The target is hemerythrin from Oscillospiraceae.

Target sequence: MTWRDSFALGIPQIDKQHRELCDQIDKLFEAGSRGKGADEVMNVLSFLESYTIRHFADEEQLQLQIKYPQYQQHKAKHAEFVAKIAKMKKEATEKGVNVALVISLNQMISNWLIEHIKSVDADYAKYYKP

Starting binder: SLAEERRIFRRFIRFTPIIIRDSIRQTGMIIRAGLTPGALTKKQFKSHLKNREEAFKKQVRDNIRDYKEGIRRERERVARAAQ

Computed backbone of the complex, before any changes:
């Protein structure tokens, strides 16, 4: 997914992290499209897993700092996504990486990121800049 | 307020091309794989296209719902503030 300035929430740390996630999704897309080896796909997937965990921790800390009312719901959604990434990474390790798996990963992660940015934009921006 | 409703509408309009562009990009990936010998079975190709179509429909539907809910919440907020 290509980053666009219209995704920006006005929160520099979070905007930078969302841009970096978009870049990693693009790397996963390229790996699937160009037929890159299984190791490269696994490296991108491992990076996405680790980076997403840290990104969610940063968002959750900010949500607590501003006393965001839906903190628990967002935290639960974060945990669900991390679990999905971990499950798919385990399946890739056990069954191997193929084009069908890369397509499924790309769809799952891209779909999630659109909804995530949209949700944070709709609710969070009001509480950060009253 | 009218200003806040305009902001909610602008967000809805902003995310519409994001959803469309991403759907085109993912569909292109599936088609390219379908044209690559040995990359996907016929069943996998059809399944990925169906999943993409369903995801796109859901994303459009959710974008419309989020807009309607945003407008409803803002009008309720304004009404409560007038008490």
């Amino acid at each position: 997914m290509t980053w666009r300035d219209s995704f920006a929430l006005g929160i520099p740390q979070i905007d930078k992290q969302h841009r970096e996630l978009c870049d990693q999704i693009d790397k996963l897309f390229e790996a699937g499209s160009r037929g890159k080896g299984a190791d490269e796909v696994m490296n991108v997937l491992s990076f996405l897993e680790s980076y997403t965990i840290r990104h969610f921790a940063d968002e959750e800390q900010l949500q607590l700092q501003i006393k965001y009312p839906q903190y628990q719901q967002h935290k639960a959604k974060h945990a669900e996504f991390v679990a999905k990434i971990a499950k798919m990474k385990k399946e890739a390790t056990e069954k191997g990486v193929n084009v069908a798996l890369v397509i499924s990963l790309n769809q799952m992660i891209s779909n999630w990121l659109i909804e995530h940015i949209k949700s944070v934009d709709a609710d969070y921006a009001k509480y950060y800049k009253p | 307020s009218l200003a806040e409703e305009r902001r909610i509408f602008r967000r809805f309009i902003r995310f519409t091309p994001i959803i469309i562009r991403d759907s085109i990009r993912q569909t292109g990936m599936i088609i390219r794989a379908g044209l690559t010998p040995g990359a996907l079975t016929k069943k996998q190709f059809k399944s990925h296209l169906k999943n993409r179509e369903e995801a796109f429909k859901k994303q459009v539907r959710d974008n419309i719902r989020d807009y309607k809910e945003g407008i409803r919440r803002e009008r309720e907020r304004v009404a409560r503030a007038a008490q």

All structures and binding changes here are computed predictions, not measurements.

What happens with Phe15→Tyr + Ser23→Ala + Gln26→Glu + Glu53→Arg in the starting binder? Computed binding goes down. The binder shifts: Phe15 lay against the target's Ile117, Lys118 and Asp121, whereas Tyr15 meets its Arg4 and hydrogen-bonds to Asp5. Glu26 trades target Gln107 for Phe29 and Asn106, while positions 23 and 53 make no lasting contact. Lost nonpolar packing, including binder Ile18 against target Phe7 and Ile114, may outweigh the gains. The starting design remains the current lead.

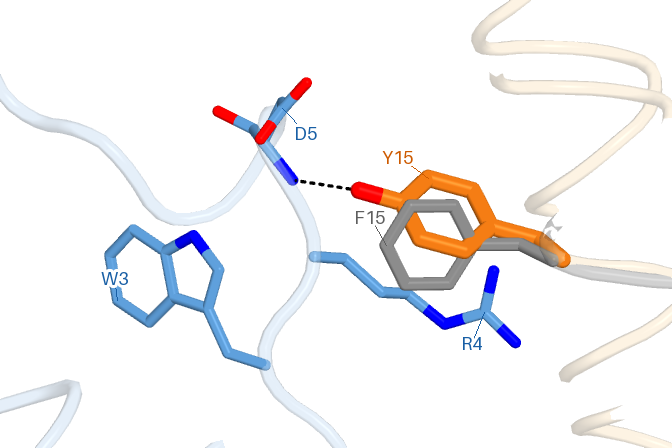
Phe15→Tyr near target Trp3, Arg4 and Asp5, with the old binder overlaid on the new pose, the old side chain gray, the new one orange and target residues blue. The close-ups each come from a single predicted structure, whose polar contacts are dashed; the discussion ignores those that don't recur across predictions.

How does Asp22→Gln + Gln26→Ile + Met29→Ile + Asn63→Asp fare? Computed binding goes down sharply, and the variant cannot be placed reliably. The original residues cover a long stretch of the target: Asp22 touches its Met1 and Ile114, Gln26 its Gln107, Met29 its Phe29, Ile103 and Asn106, and Asn63 its Lys118. Any of the replacements could be responsible.

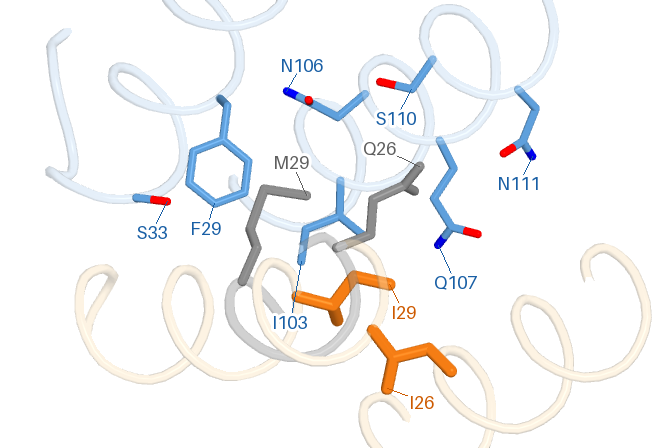
Gln26→Ile and Met29→Ile, overlaid on the earlier pose, near target Phe29, Ile103, Asn106 and Gln107.

What about Gln26→Asp alone? Computed binding again goes down steeply, with no dependable pose. Gln26, in the binder's first helix, rests against target Gln107. Aspartate is shorter and negatively charged, which may suit this arrangement poorly, though that contact hardly explains so large a drop.

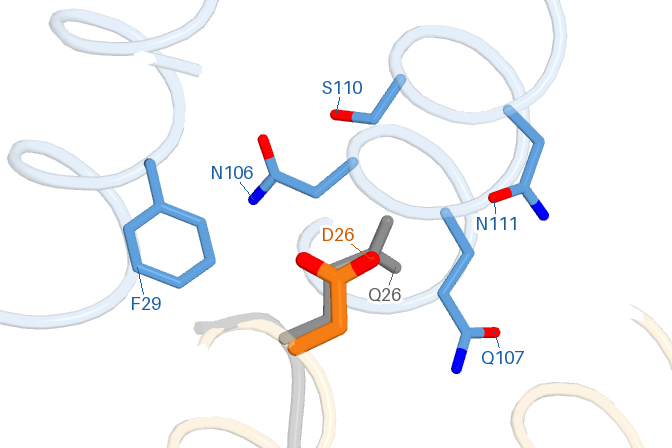
Gln26→Asp beside target Asn106, Gln107 and Ser110.

What does Gln59→Thr do in the second helix? Computed binding goes down. Gln59 hydrogen-bonds to target Asn111, while threonine, probably too short to reach, makes no lasting contact. Binder Arg52 loses its own bond to Asn111 too, so the cost seems to spread beyond the replaced residue.

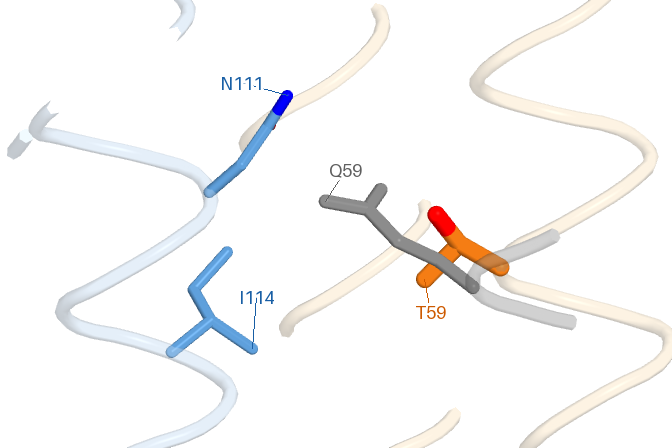
Gln59→Thr near target Asn111 and Ile114.

How does the binder respond to Met29→Leu + His48→Phe? Computed binding goes up. Leu29 keeps methionine's contacts with target Phe29, Ile103 and Asn106 and adds Gly32. Phe48, in the second helix, keeps histidine's contacts with target Ile103 and Ser104 and adds Ala100. Binder Asp22 and Gln26 also gain hydrogen bonds to target Ser110. Better coverage of a largely nonpolar patch is a plausible reason, though the credit cannot be divided between the replacements. This variant becomes the current lead.

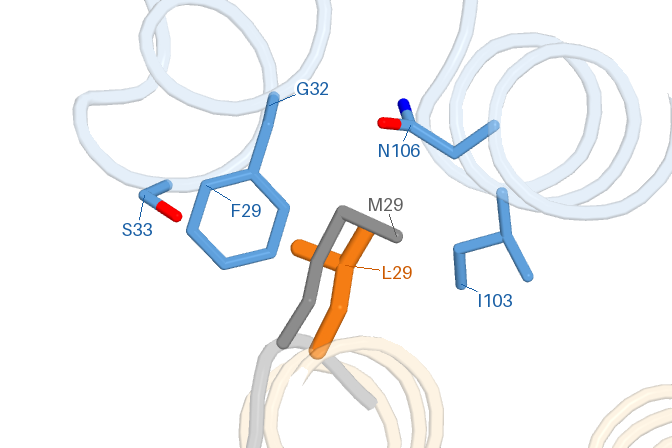
Met29→Leu among target Phe29, Gly32, Ile103 and Asn106.

What comes of adding Gln26→Asn + Gln59→Phe? Computed binding stays about level. The shorter Asn26 retains the hydrogen bond to target Ser110 but no longer lies against Asn106 and Gln107. Phe59 gives up the bond to target Asn111 and spreads its ring over Asn111, Ile114 and Glu115. Gains and losses may cancel, and neither replacement is kept.

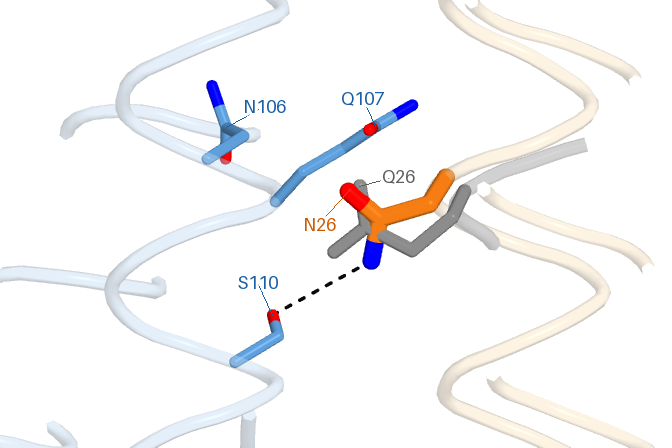
Gln26→Asn with target Asn106, Gln107 and Ser110.

Where does Arg14→Trp + Gln26→Arg + Leu29→His + Phe48→Lys take the design? Computed binding goes far down, leaving no trustworthy pose. The variant removes Arg14, which forms a salt bridge with target Asp121, and Gln26, which bonds to target Ser110. It also puts polar side chains where Leu29 and Phe48 cover target Ile103. Burying polar groups is costly, but the cause is not isolated.

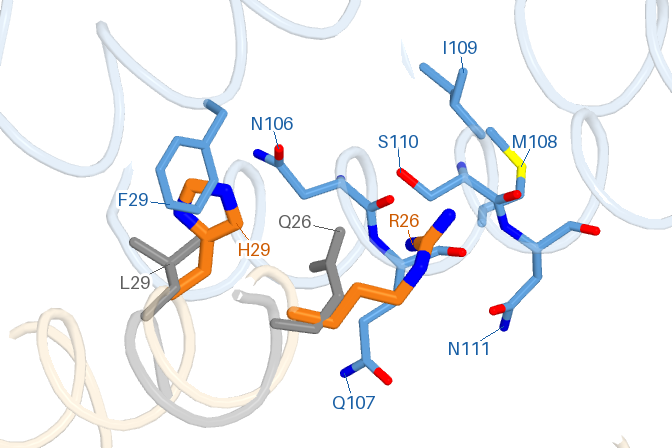
Leu29→His and Gln26→Arg, overlaid on the earlier pose, near target Phe29, Asn106, Gln107 and Ser110.

What is the effect of Gln26→Met + Arg32→Leu? Computed binding hardly moves. Met26 cannot hold the hydrogen bond to target Ser110, but stays against Asn106 and Gln107 and adds Phe29. Leu32 loses arginine's bond to the backbone of target Ser33. The binder also shifts, with Arg14 switching from target Asp121 to Asp5, and the new contacts apparently offset the old. The current lead stands.

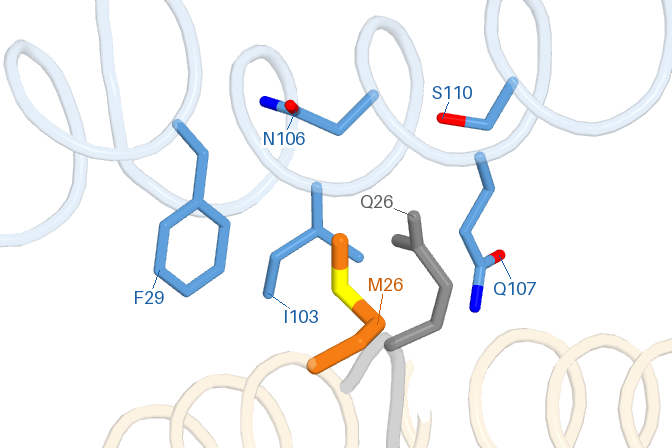
Gln26→Met among target Phe29, Ile103, Asn106, Gln107 and Ser110.

And Leu29→Phe + Ala33→Lys + Phe48→His + Asp66→Lys? Computed binding goes down heavily, and the pose becomes uncertain. The larger Phe29 and Lys33 on the binder could crowd the area around target Ile103, which Leu29 covers and Ala33 only grazes. Lys66 turns a salt bridge with target Lys118 into potential repulsion. His48 was tolerated in the starting design, so it probably isn't the whole explanation.

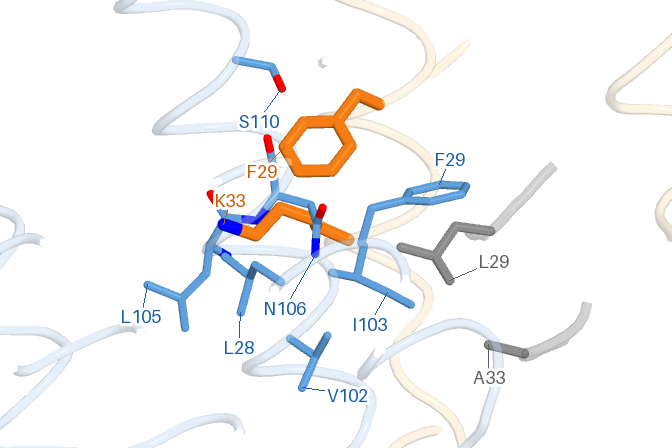
Leu29→Phe and Ala33→Lys, overlaid on the earlier pose, near target Phe29, Ile103 and Asn106.

What follows from Arg14→Tyr + Arg25→Phe + Phe48→Gly + Arg52→Gln? Computed binding goes down a long way, with no credible placement. Arg14 and Arg25 form salt bridges with target Asp121 and Asp26, which uncharged rings cannot reproduce, and Arg52 bonds to target Asn111. Glycine removes the ring covering target Ala100, Ile103 and Ser104 and may also loosen the helix. Which loss matters most is unclear.

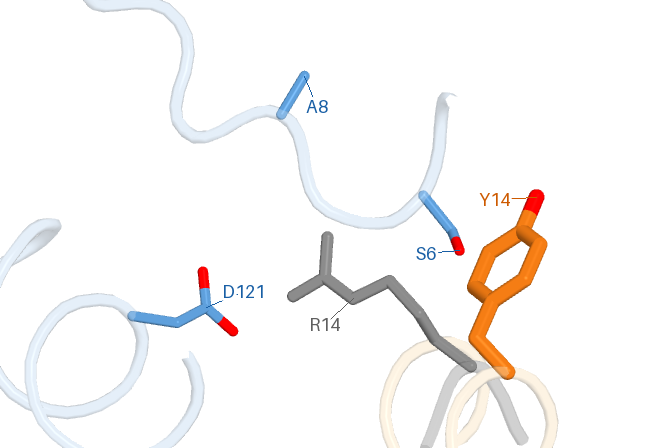
Arg14→Tyr, overlaid on the earlier pose, near target Ser6, Ala8 and Asp121.

Does Gln26→His make a difference? Computed binding is essentially unchanged. Like glutamine, histidine sits against target Asn106 and Gln107, but it hydrogen-bonds to the Asn106 backbone instead of Ser110. This looks like an even trade between polar side chains, and Gln26 stays.

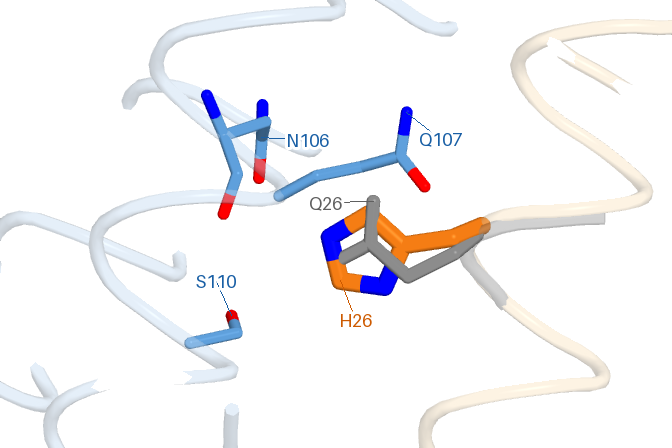
Gln26→His beside target Asn106, Gln107 and Ser110.

How does Ile18→Asn + Asp22→Tyr + Leu29→Ile + Asp62→Gln turn out? Computed binding goes down sharply, and no pose is convincing. Asn18 puts a polar group where isoleucine meets target Phe7 and Ile114, Tyr22 is much bulkier than the aspartate bonded to target Ser110, and Ile29 branches closer to the backbone than leucine. Gln62 removes a negative charge near target Glu115, but any relief is apparently swamped.

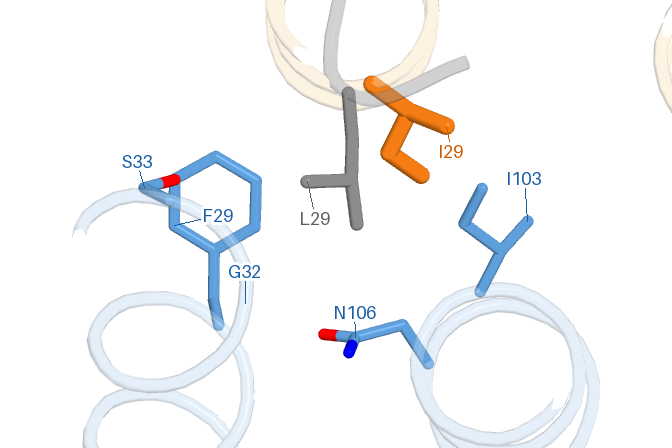
Leu29→Ile, overlaid on the earlier pose, near target Phe29, Gly32, Ile103 and Asn106.

What happens with Phe15→Asp alone? Computed binding goes up, and the binder changes position. Phe15 lay against target Ile117 and Lys118. Asp15 instead sits by target Arg4 and hydrogen-bonds to Ser6 and the backbone of Asp5 and Ser6, while binder Arg14 moves its salt bridge from target Asp121 to Asp5. Tyr15 reached the same loop in a variant that fared worse, so the move alone is probably not enough. A small, negative hydrogen-bond acceptor seems well suited to backbone amides beside an arginine. This is now the current lead.

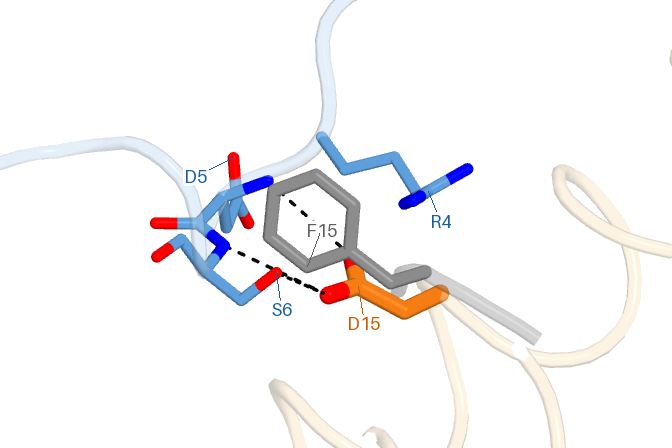
Phe15→Asp with target Arg4, Asp5 and Ser6, the old binder overlaid on the new pose.

In this arrangement, what does Gln26→Leu do? Computed binding holds roughly steady. Gln26 now touches target Phe29 and hydrogen-bonds to Asn106, and leucine keeps only the Phe29 contact. Nonpolar packing may compensate for the missing bond, but the replacement is not adopted.

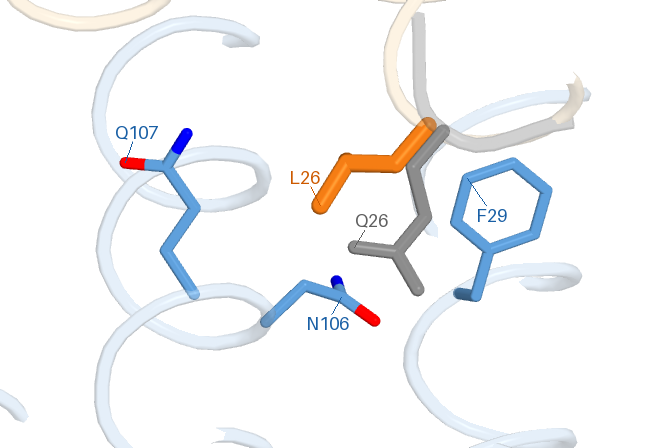
Gln26→Leu near target Phe29, Asn106 and Gln107.

What about Phe48→Gln? Computed binding goes down drastically, and the binder has no reliable position. Phe48 covers target Ala100, Ile103 and Ser104, with its backbone bonded to Gln107. Flexible, polar glutamine lacks the flat ring shared by phenylalanine and the original histidine, which suggests that the ring anchors this end of the interface.

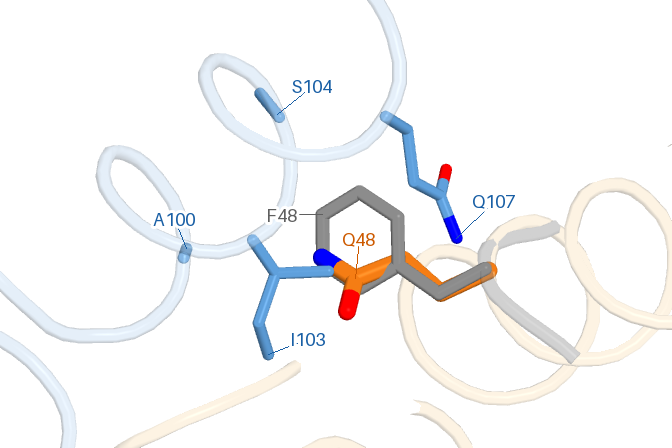
Phe48→Gln, overlaid on the earlier pose, near target Ala100, Ile103, Ser104 and Gln107.

How does Arg14→Lys compare? Computed binding is about the same. Lysine preserves the salt bridge with target Asp5 and also rests against that residue. Either positive side chain appears to serve, and the current lead keeps arginine.

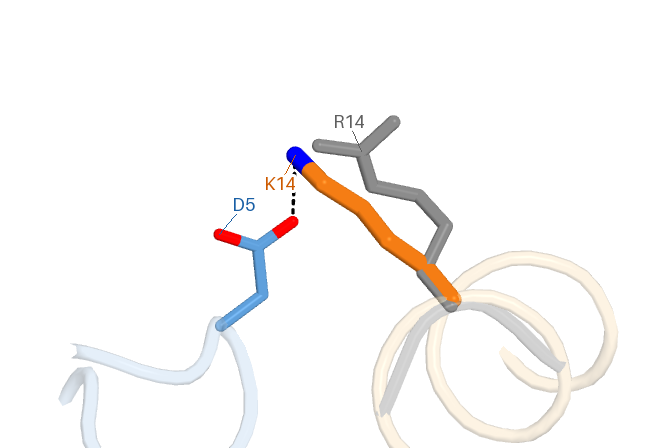
Arg14→Lys beside target Asp5.

What results from Arg11→Glu + Gln26→Asp + Thr27→Val + Arg73→Glu? Computed binding goes up. Glu11 stays against target Asp5 but leaves Ser6, and Asp26 keeps the hydrogen bond to target Asn106 while leaving Phe29. Positions 27 and 73 have no lasting target contact before or after. The contacts don't explain the gain, though a less positive binder or a change within its helices might. Gln26→Asp was very damaging in the starting design, so its effect evidently depends on context. The whole set carries forward as the current lead.

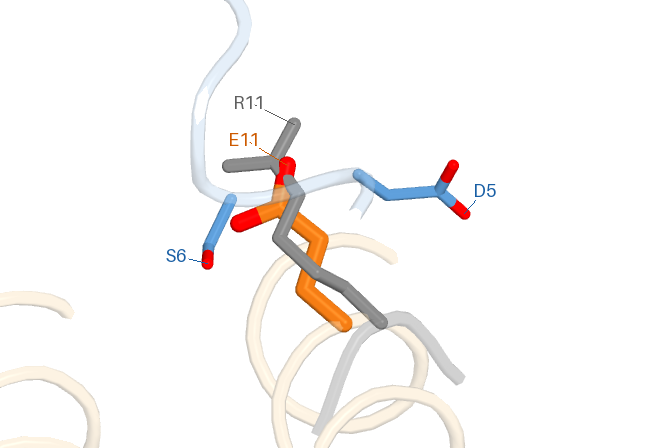
Arg11→Glu next to target Asp5 and Ser6.

What does Phe48→Leu bring? Computed binding goes down. Leucine retains the contacts with target Ile103 and Ser104 and the backbone bond to Gln107, but misses Ala100. Binder Leu29 also loses target Val99 and Ile103, and binder Asp26 its bond to Asn106. A smaller nonpolar side chain seems to replace the ring only in part.

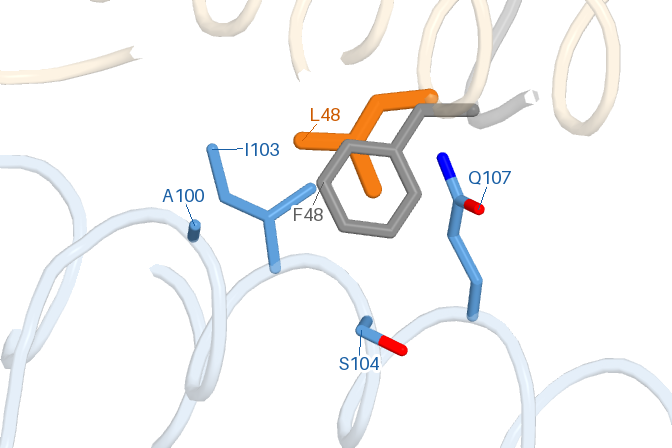
Phe48→Leu among target Ala100, Ile103, Ser104 and Gln107.

How does Glu11→Tyr + Leu29→Tyr + Arg32→Tyr + Leu40→Met fare? Computed binding goes down steeply, without a believable pose. Leu29 nestles among target Phe29, Ser33, Val99 and Ile103, where tyrosine may be too large. The other replacements disturb lighter contacts, Glu11 with target Asp5, Arg32 with Ser33 and loop residue Leu40 with Ala100, and could also contribute.

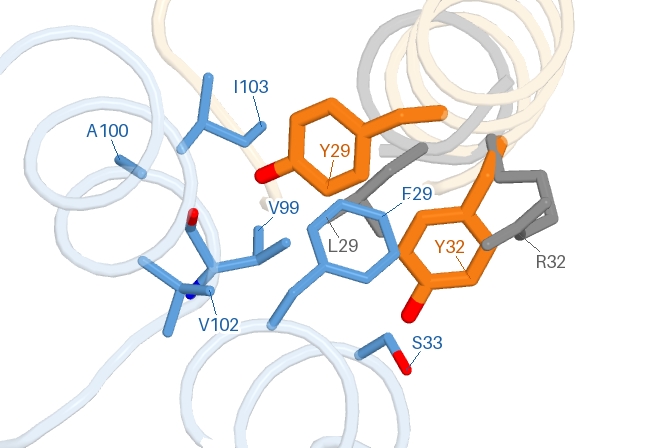
Leu29→Tyr and Arg32→Tyr, overlaid on the earlier pose, near target Phe29, Ser33, Val99 and Ile103.

The best design overall carries Arg11→Glu + Phe15→Asp + Gln26→Asp + Thr27→Val + Met29→Leu + His48→Phe + Arg73→Glu. Its computed binding is far above that of the starting binder, and its interface is predicted with confidence.

Final binder: SLAEERRIFREFIRDTPIIIRDSIRDVGLIIRAGLTPGALTKKQFKSFLKNREEAFKKQVRDNIRDYKEGIREERERVARAAQ

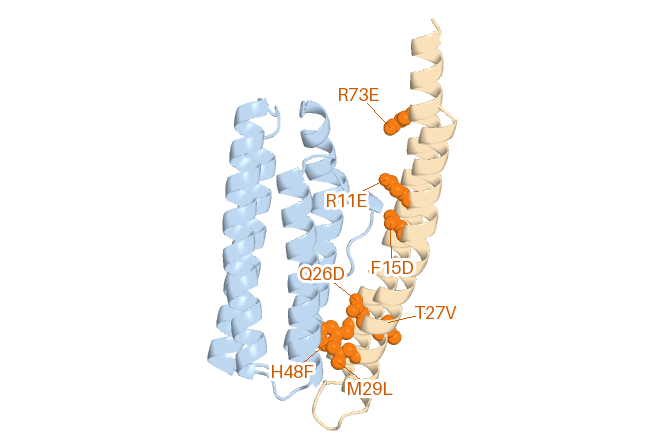
The final complex, with the target pale blue, the binder pale orange and side chains that differ from the start as orange spheres.

The predictions favor nonpolar cover for the target's Phe29, Val99, Ala100 and Ile103. Binder Phe48 and Leu29 supply it, supported by Ile30, Ala33 and Leu40. Position 48 does best with an aromatic ring, and leucine or especially glutamine there lowers computed binding. At position 29, every variant with isoleucine, histidine, phenylalanine or tyrosine fares badly, though always alongside other replacements.

Near the start of the target chain, the predictions favor polar partners: Asp15 for target Arg4 and Ser6, arginine or lysine at 14 for target Asp5, and Asp22 for target Thr2. Binder Gln59 ends up bonded to target Arg4, and shortening it to threonine was unfavorable in the starting pose. Salt bridges join binder Arg25, Lys58 and Asp66 to target Asp26, Glu115 and Lys118, respectively, so those charges look worth preserving. Binder position 26 accepts both polar and nonpolar side chains, although aspartate depends on its surroundings. Above all, the predictions argue against crowding the patch around target Ile103 or taking away the ring that covers it.